User: The target is ATP synthase subunit delta from Lachnospiraceae, and the binder is a 68-residue minibinder.

Target sequence: MSRTGRLYGDSLYDLAAGEGLEEAIREQMEQIRELFRENPAYVKLLSQPVIPLEERKKLIEEAFGSQAERYLVNFLKLLCDRGLLREYPECCRAFAARYDRDRGIVRAEAVSAVRLSEEQMEALRKKLEKFSGRQVKLSQRLDPGVLGGLRVEMEGKSLDGTVKGRLQGIAEKLNEMT

Starting binder: MSEESLDERLERLVRDYQARMTDEYREIKAEAASEGLTVREFFEREARKSRVQGLIELQENGLLVFPQ

The two are predicted to dock like this:
């Protein structure tokens, strides 16, 4: 995880939150992140130092000026000016982490050998919310090699032994359903 | 009247920029030919950073393909 991308993303979040724009900017940042993935030639073009900066900024304005918040458009221009467009995905991650943290949202991932149903995911999410006392945004990932059939990670960390013990009833139920 | 997606817009912006640079290359090629030079000979003589070097770097980065 890039320190530079985190600093820039955190700074954009502070600015956005001060104006009440953090939700809109979060959504737009995710949309633009996907657009950059799908359009590598566009990102390459913006990254060419031989192209005058004013032309690169015009390309950004023409693409996003009518679609995105002014703070975000200017942020893209700043990254372009600093040669930091490659850091944009990290900026998005930092912004989203701040957004979720400030709303009391914890991200969790269920790593399972067998795909969990919607009902199983909702049950797991509710139990994690009860345990943590916070809202939980739960996703899943398949890993046939996971021991015990299910592992839960919160905020990128595996749950400790006491947390795993409290969640064991959920894991046993999931195994009965397979 | 057409509803251009953002994805289509990004593709168009790249394409439009490449078309402008291709036209500049053709102008250079015609100028070199008027002096009896290949494009390479002309580039070596003129050594212009803002125009010729920029086109070369775009080609090297896979953003431009020069026409014949």
């Amino acid at each position: 995880m890039s320190r530079t991308g985190r600093l820039y993303g955190d700074s954009l979040y502070d600015l956005a939150a001060g104006e009440g724009l953090e939700e809109a900017i979060r959504e737009q940042m995710e949309q633009i992140r996907e657009l950059f993935r799908e359009n590598p030639a566009y990102v390459k073009l913006l990254s060419q130092p031989v192209i005058p900066l004013e032309e690169r900024k015009k390309l950004i304005e023409e693409a996003f000026g009518s679609q995105a918040e002014r703070y975000l458009v200017n942020f893209l221009k700043l990254l372009c000016d600093r040669g930091l467009l490659r850091e944009y995905p990290e900026c998005c991650r930092a912004f989203a982490a701040r957004y979720d943290r400030d709303r009391g949202i914890v991200r969790a991932e269920a790593v399972s050998a067998v795909r969990l149903s919607e009902e199983q995911m909702e049950a797991l999410r509710k139990k994690l919310e009860k345990f943590s006392g916070r809202q939980v945004k739960l996703s899943q990932r398949l890993d046939p090699g996971v021991l015990g059939g299910l592992r839960v990670e919160m905020e990128g960390k595996s749950l400790d032994g006491t947390v795993k013990g409290r969640l064991q009833g959920i894991a046993e139920k999931l195994n009965e359903m397979t | 009247m057409s509803e251009e997606s953002l994805d289509e817009r990004l593709e168009r912006l790249v394409r439009d920029y490449q078309a402008r640079m291709t036209d500049e290359y053709r102008e250079i090629k015609a100028e070199a030919a008027s002096e009896g030079l290949t494009v390479r000979e002309f580039f070596e003589r003129e050594a212009r950073k803002s125009r010729v070097q920029g086109l070369i770097e775009l080609q090297e980065n896979g953003l431009l393909v020069f026409p014949q």

Where do they meet?

Reply: The site is mostly helical. It includes the target's Leu35 to Leu45, a loop bearing Gln48, Val50 and Ile51, and the stretch from Glu55 to Gln67. The binder faces it with helix 1, helix 3 and a loop. Every structure and binding effect here is computed, not measured.

User: With the starting binder as the baseline, what does p.Gly54Gln do?

Reply: The predicted effect is neutral. Gly54, in binder helix 3, only grazes the target's Val50, and glutamine finds no lasting partner. The baseline stays.

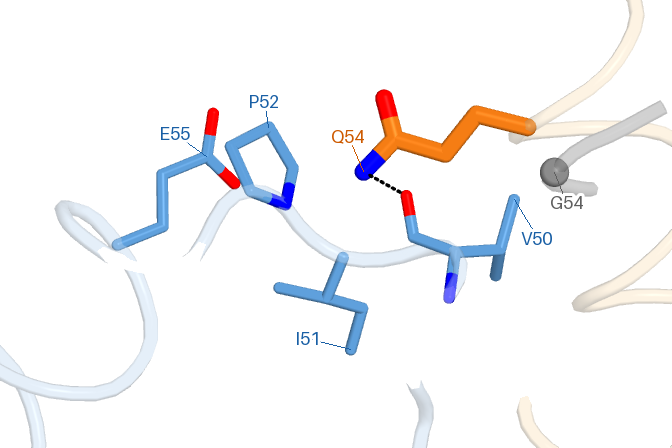
Binder p.Gly54Gln near target Val50, Ile51 and Glu55, with the old side chain gray, the new one orange and target residues blue. In every panel, a dashed line is a polar contact in that particular model; the text follows the consensus of the predictions, so the two can differ.

User: What about p.Leu6Arg/p.Arg9Ser?

Reply: This pair has a negative predicted effect. In helix 1, binder Leu6 rests against target Leu35 and Gln67, while binder Arg9 lies on target Ala63 and hydrogen-bonds to its backbone. The mutant cannot be placed reliably. Putting a charge beside a leucine could be responsible, as could losing arginine's reach.

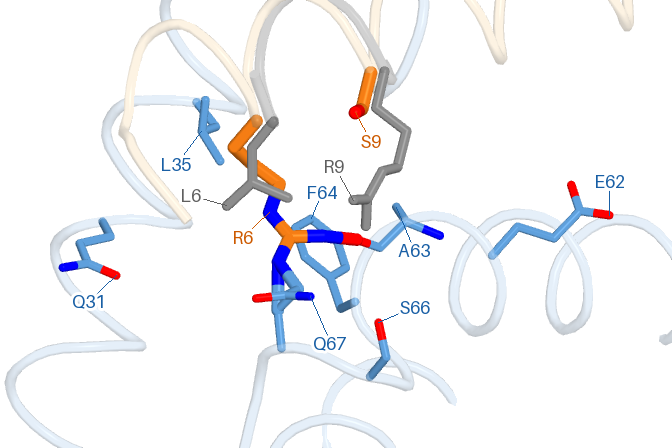
Binder p.Leu6Arg/p.Arg9Ser near target Leu35, Ala63 and Gln67.

User: And p.Glu11His/p.Tyr17Leu?

Reply: The predicted effect is negative, with no dependable binding position. Both sit in helix 1. Binder Glu11 just brushes target Asn39, but binder Tyr17 covers target Leu45 and Ile51 and hydrogen-bonds to Glu55. Leucine lacks the ring and hydroxyl, a plausible cause, though the histidine may contribute.

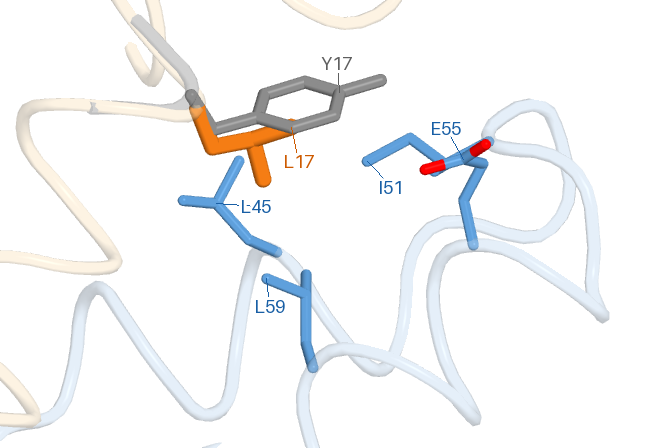
Binder p.Tyr17Leu near target Leu45, Ile51 and Glu55.

User: How does p.Leu10Ile/p.Gln68Asp fare?

Reply: It is predicted to have a negative effect, and its placement is uncertain. Binder Leu10, in helix 1, nestles among target Asn39, Tyr42 and Phe64, while the binder's terminal Gln68 has no stable contact. Isoleucine branches closer to the backbone and may fit that pocket poorly, but it is not tested alone.

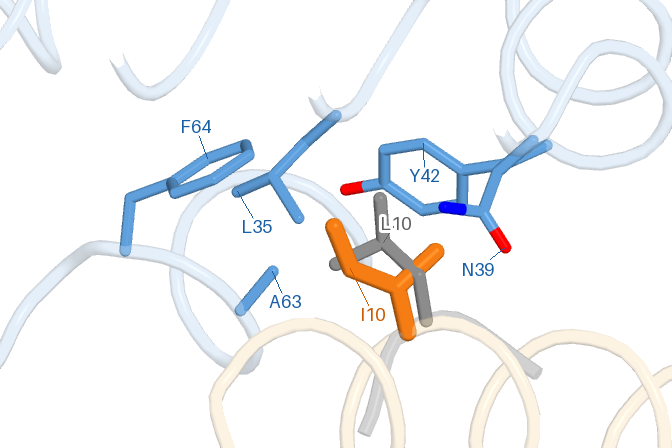
Binder p.Leu10Ile near target Asn39, Tyr42 and Phe64.

User: What happens with p.Arg20Lys?

Reply: The predicted effect is neutral, so the baseline is kept. Arg20, in binder helix 1, forms a salt bridge with target Glu55, which lysine hardly reaches. Binder Tyr17 now leans on Glu55, while helix 3 loses contacts with target Lys44, Val50 and Ile51. The salt bridge appears dispensable.

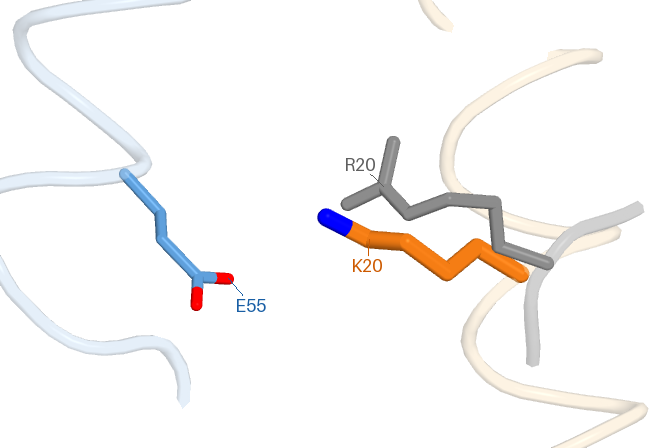
Binder p.Arg20Lys beside target Glu55.

User: And p.Leu63Gly?

Reply: Its predicted effect is negligible, and it is not adopted. Leu63, in the binder's loop, lies against target Lys44, Leu45 and Gln48. Glycine gives that up, and binder Asn61 loses its hydrogen bonds to Lys44 and Gln48. The contacts do not explain why this costs so little.

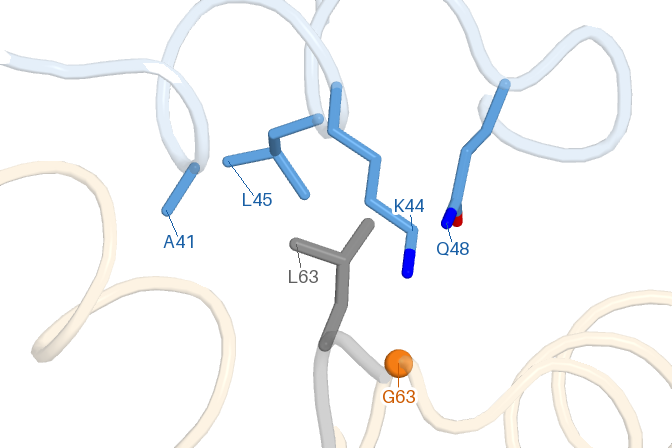
Binder p.Leu63Gly near target Lys44, Leu45 and Gln48.

User: What does p.Leu10Ile/p.Val14Met do?

Reply: Here the predicted effect is negative, and no trustworthy complex emerges. Binder Val14, a helical turn from Leu10, sits on target Ala41 and Tyr42, so both replacements alter the packing around that tyrosine. Methionine may be too long, or isoleucine the wrong shape.

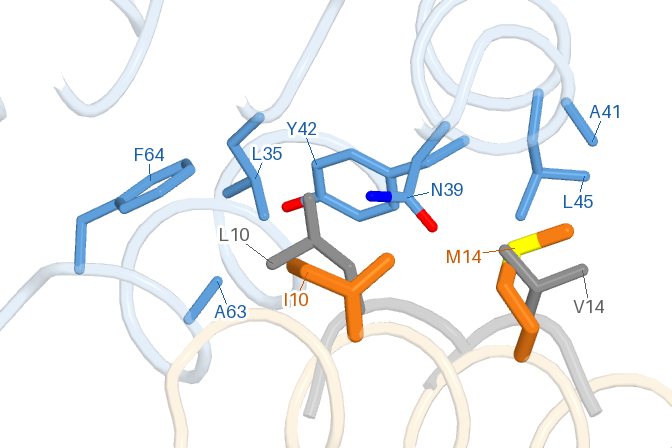
Binder p.Leu10Ile/p.Val14Met near target Ala41, Tyr42 and Phe64.

User: How about p.Leu13Trp/p.Gln53His?

Reply: The predicted effect is negative, leaving the binder's position unresolved. Binder Leu13, in helix 1, rests on target Glu62 and Ala63, whereas Gln53 in helix 3 has no regular partner. Tryptophan may be too bulky between the helices, although the pair cannot establish that.

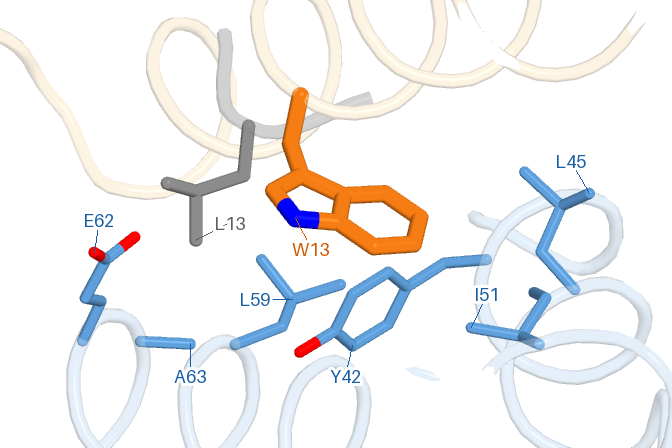
Binder p.Leu13Trp near target Leu59, Glu62 and Ala63.

User: And p.Leu10His/p.Val14Ile?

Reply: A negative effect is predicted, without a reliable arrangement of the chains. Histidine brings a polar ring to the binder position beside target Tyr42 and Phe64, and isoleucine adds bulk over target Ala41. Either could disturb a close hydrophobic fit.

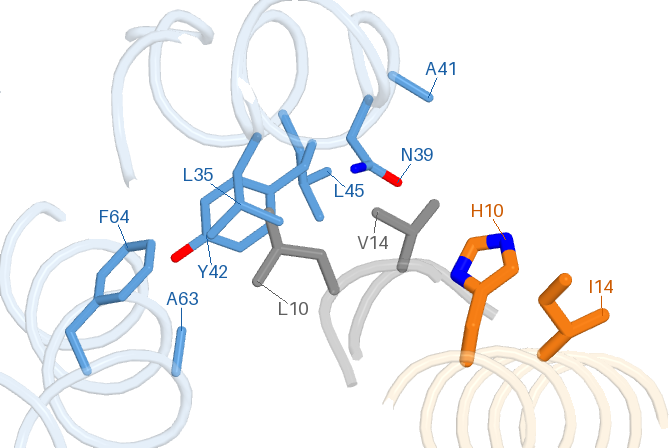
Binder p.Leu10His/p.Val14Ile, laid onto the baseline's pose, near target Ala41, Tyr42 and Phe64.

User: What about p.Gln53Trp?

Reply: The predicted effect is neutral, and the baseline stands. Neither side chain at binder position 53 keeps contact with the target. This tolerance suggests that Trp13 is the likelier problem in p.Leu13Trp/p.Gln53His.

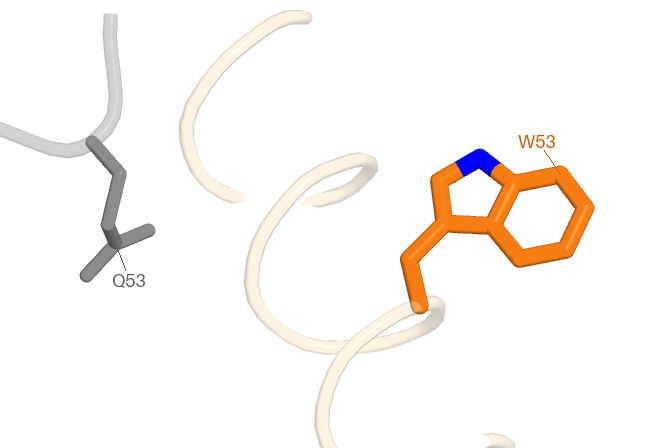
Binder p.Gln53Trp, with the old binder laid onto the new pose and no target residue close enough to draw.

User: What does p.Leu13Arg do?

Reply: On its own, it has a negative predicted effect. Arginine might seem a match for target Glu62, yet the mutant has no convincing placement. Leucine's compact, nonpolar side chain probably suits Ala63 and the carbon portion of Glu62 better than a long, charged one.

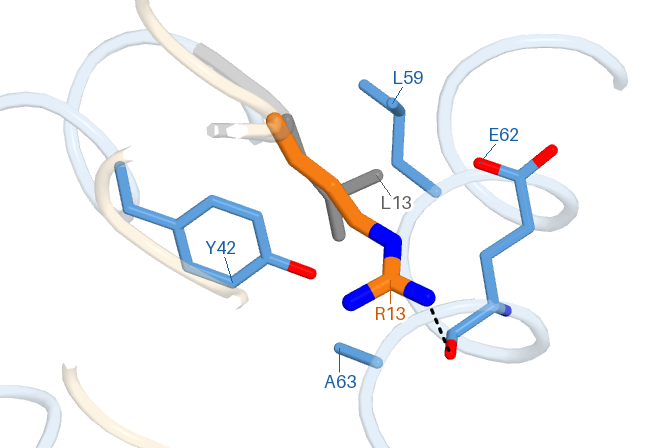
Binder p.Leu13Arg near target Glu62 and Ala63.

User: How does p.Tyr17Ile/p.Leu63Phe fare?

Reply: The predicted effect is negative, and the binding arrangement is uncertain. Isoleucine cannot reproduce binder Tyr17's hydrogen bond to target Glu55 or its broad cover of Leu45 and Ile51. Phenylalanine could also crowd the target around Lys44 and Gln48, so the cause remains open.

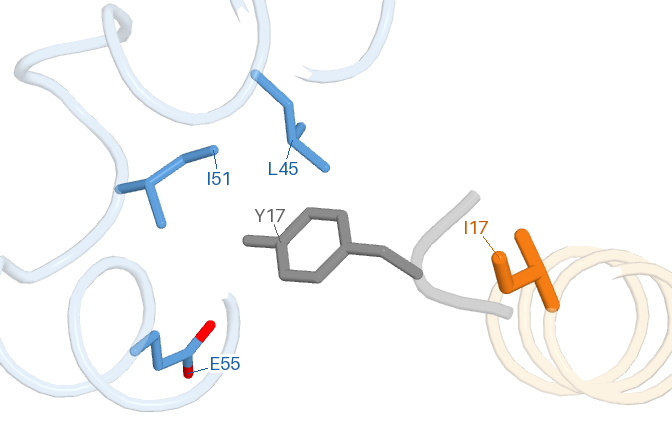
Binder p.Tyr17Ile, laid onto the baseline's pose, near target Leu45, Ile51 and Glu55.

User: And p.Asp7Ser/p.Glu11Gln?

Reply: The predicted effect is positive, and this mutant becomes the baseline. In helix 1, binder Asp7 touches target Leu35 and hydrogen-bonds to Asn39, but lies near the similarly charged Glu38. Serine keeps the hydrogen bond, without the Leu35 contact or the charge. Binder Gln11 skims Asn39 as glutamate does. Less repulsion is a reasonable explanation, though both replacements remove an acid and neither is isolated.

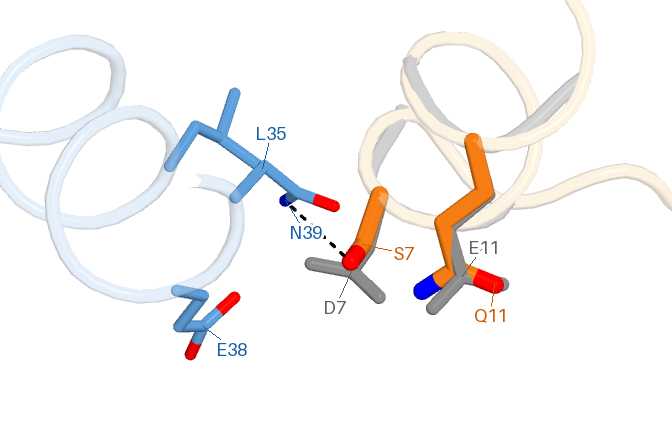
Binder p.Asp7Ser/p.Glu11Gln near target Leu35, Glu38 and Asn39.

User: What happens with p.Gln11Tyr/p.Asn61Tyr?

Reply: Their predicted effect is negative. Binder Tyr11 still only skims target Asn39. In helix 3, Tyr61 keeps asparagine's packing on target Gln48 but loses the hydrogen bonds to Gln48 and Lys44. Binder Tyr17 gains a hydrogen bond to target Glu55, but the Arg20 salt bridge goes, as do contacts from binder Leu58 to Gln48 and Leu63 to Leu45. The large ring at 61 may unsettle this edge.

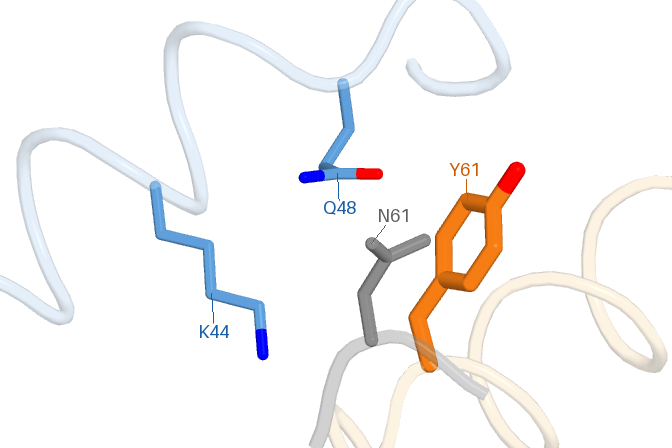
Binder p.Asn61Tyr near target Lys44 and Gln48.

User: What about p.Leu10Ala/p.Tyr17Trp?

Reply: The predicted effect is strongly negative, with no credible placement. In this baseline, binder Leu10 contacts target Leu35, Asn39, Tyr42 and Phe64, and binder Tyr17 lies on target Leu45, Ile51 and Glu55. Alanine probably leaves a cavity, while tryptophan may overfill its space. Their shares cannot be separated.

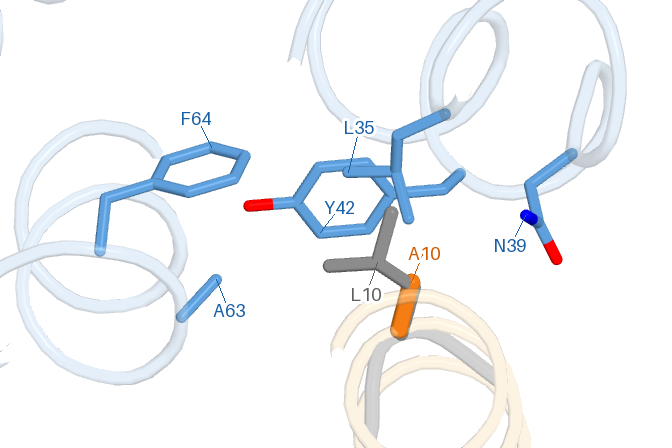
Binder p.Leu10Ala near target Leu35, Asn39, Tyr42 and Phe64.

User: And p.Leu13Arg on this baseline?

Reply: A large negative effect is predicted. Binder Leu13 still sits on target Glu62 and Ala63, and arginine again leaves the complex poorly defined. The same direction in both backgrounds supports a preference for a compact hydrophobic residue.

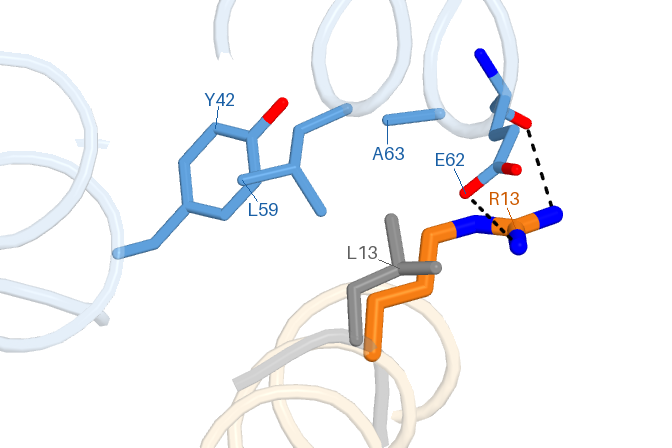
Binder p.Leu13Arg near target Tyr42, Leu59, Glu62 and Ala63.

User: What does p.Gly54Lys do?

Reply: Its predicted effect is positive, making it the new baseline. Where glycine only grazes target Val50, lysine lies against it. Binder Tyr17 gains a hydrogen bond to target Glu55, while the Arg20 salt bridge and binder Leu58's contacts with Gln48 and Ile51 disappear. Glutamine gives no gain here in the starting binder, so simply replacing glycine seems insufficient. Lysine's longer carbon chain may suit Val50, and its charge may suit nearby Glu55.

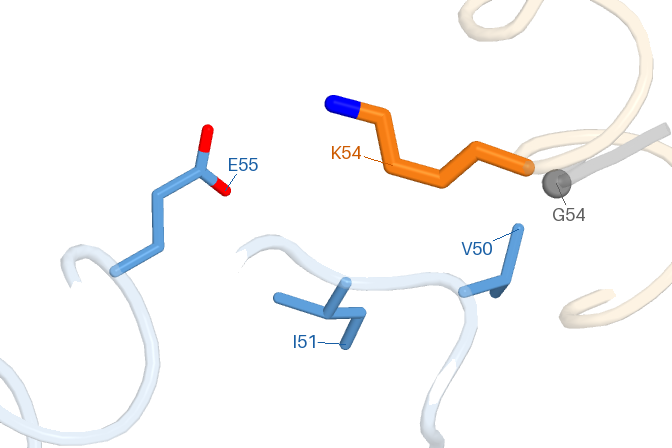
Binder p.Gly54Lys near target Val50, Ile51 and Glu55.

User: How about p.Asp23Ala/p.Asn61Val?

Reply: The predicted effect is positive, and both are carried forward. Binder position 23, in helix 1, has no persistent target contact before or after. Val61 loses asparagine's hydrogen bond to target Gln48 but, unlike tyrosine, keeps the backbone hydrogen bond to Lys44, and it still rests against that residue. Binder Leu58 regains target Ile51. Valine may fit this edge better, or alanine may help by favoring the helix and removing an acid.

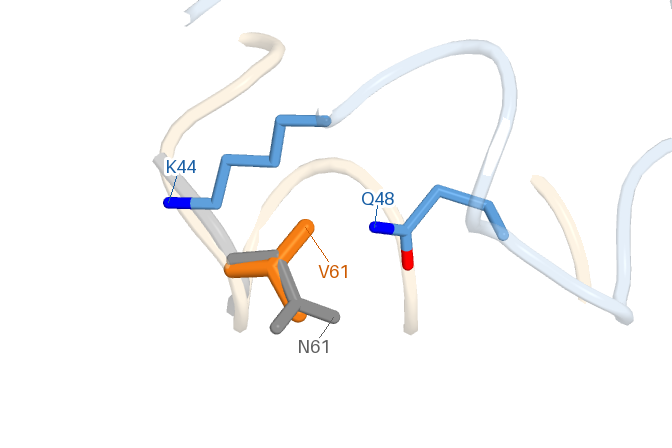
Binder p.Asn61Val near target Lys44 and Gln48.

User: Which design comes out best?

Reply: The one carrying p.Asp7Ser/p.Glu11Gln/p.Asp23Ala/p.Gly54Lys/p.Asn61Val. Its predicted binding is far better than the starting binder's, and its interface is modelled with confidence.

Final binder: MSEESLSERLQRLVRDYQARMTAEYREIKAEAASEGLTVREFFEREARKSRVQKLIELQEVGLLVFPQ

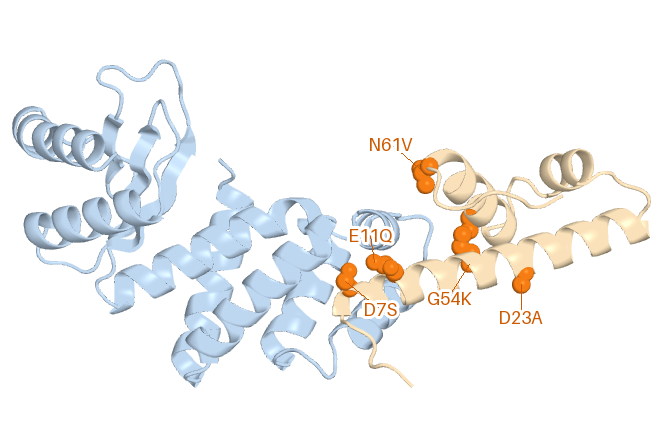
The whole final complex, with the target pale blue, the binder pale orange and side chains that differ from the start as orange spheres.

User: So what does this target want from a binder?

Reply: The predictions favor keeping the hydrophobic face of binder helix 1. That means Leu10 against target Tyr42 and Phe64, Leu13 on Glu62 and Ala63, a small Val14 over Ala41, and Tyr17 spanning Leu45 and Ile51 with its hydroxyl at Glu55. Binder Leu6 and Arg9 extend that face to target Leu35 and Ala63. Every mutant altering these positions is predicted to do worse, though only Leu13 is changed alone.

Around that face, they favor a small, uncharged hydrogen-bonding residue at binder position 7 for target Asn39, a neutral glutamine at 11, lysine at 54 against target Val50, and a compact residue at 61 that keeps the backbone bond to target Lys44. Only the lysine's benefit is isolated. Binder positions 20, 53 and 63 tolerate the single replacements tried.

The predictions argue against arginine at binder position 13 and, less directly, against reshaping the rest of the hydrophobic face, placing a bulky ring at 61, or leaving an acid beside target Glu38.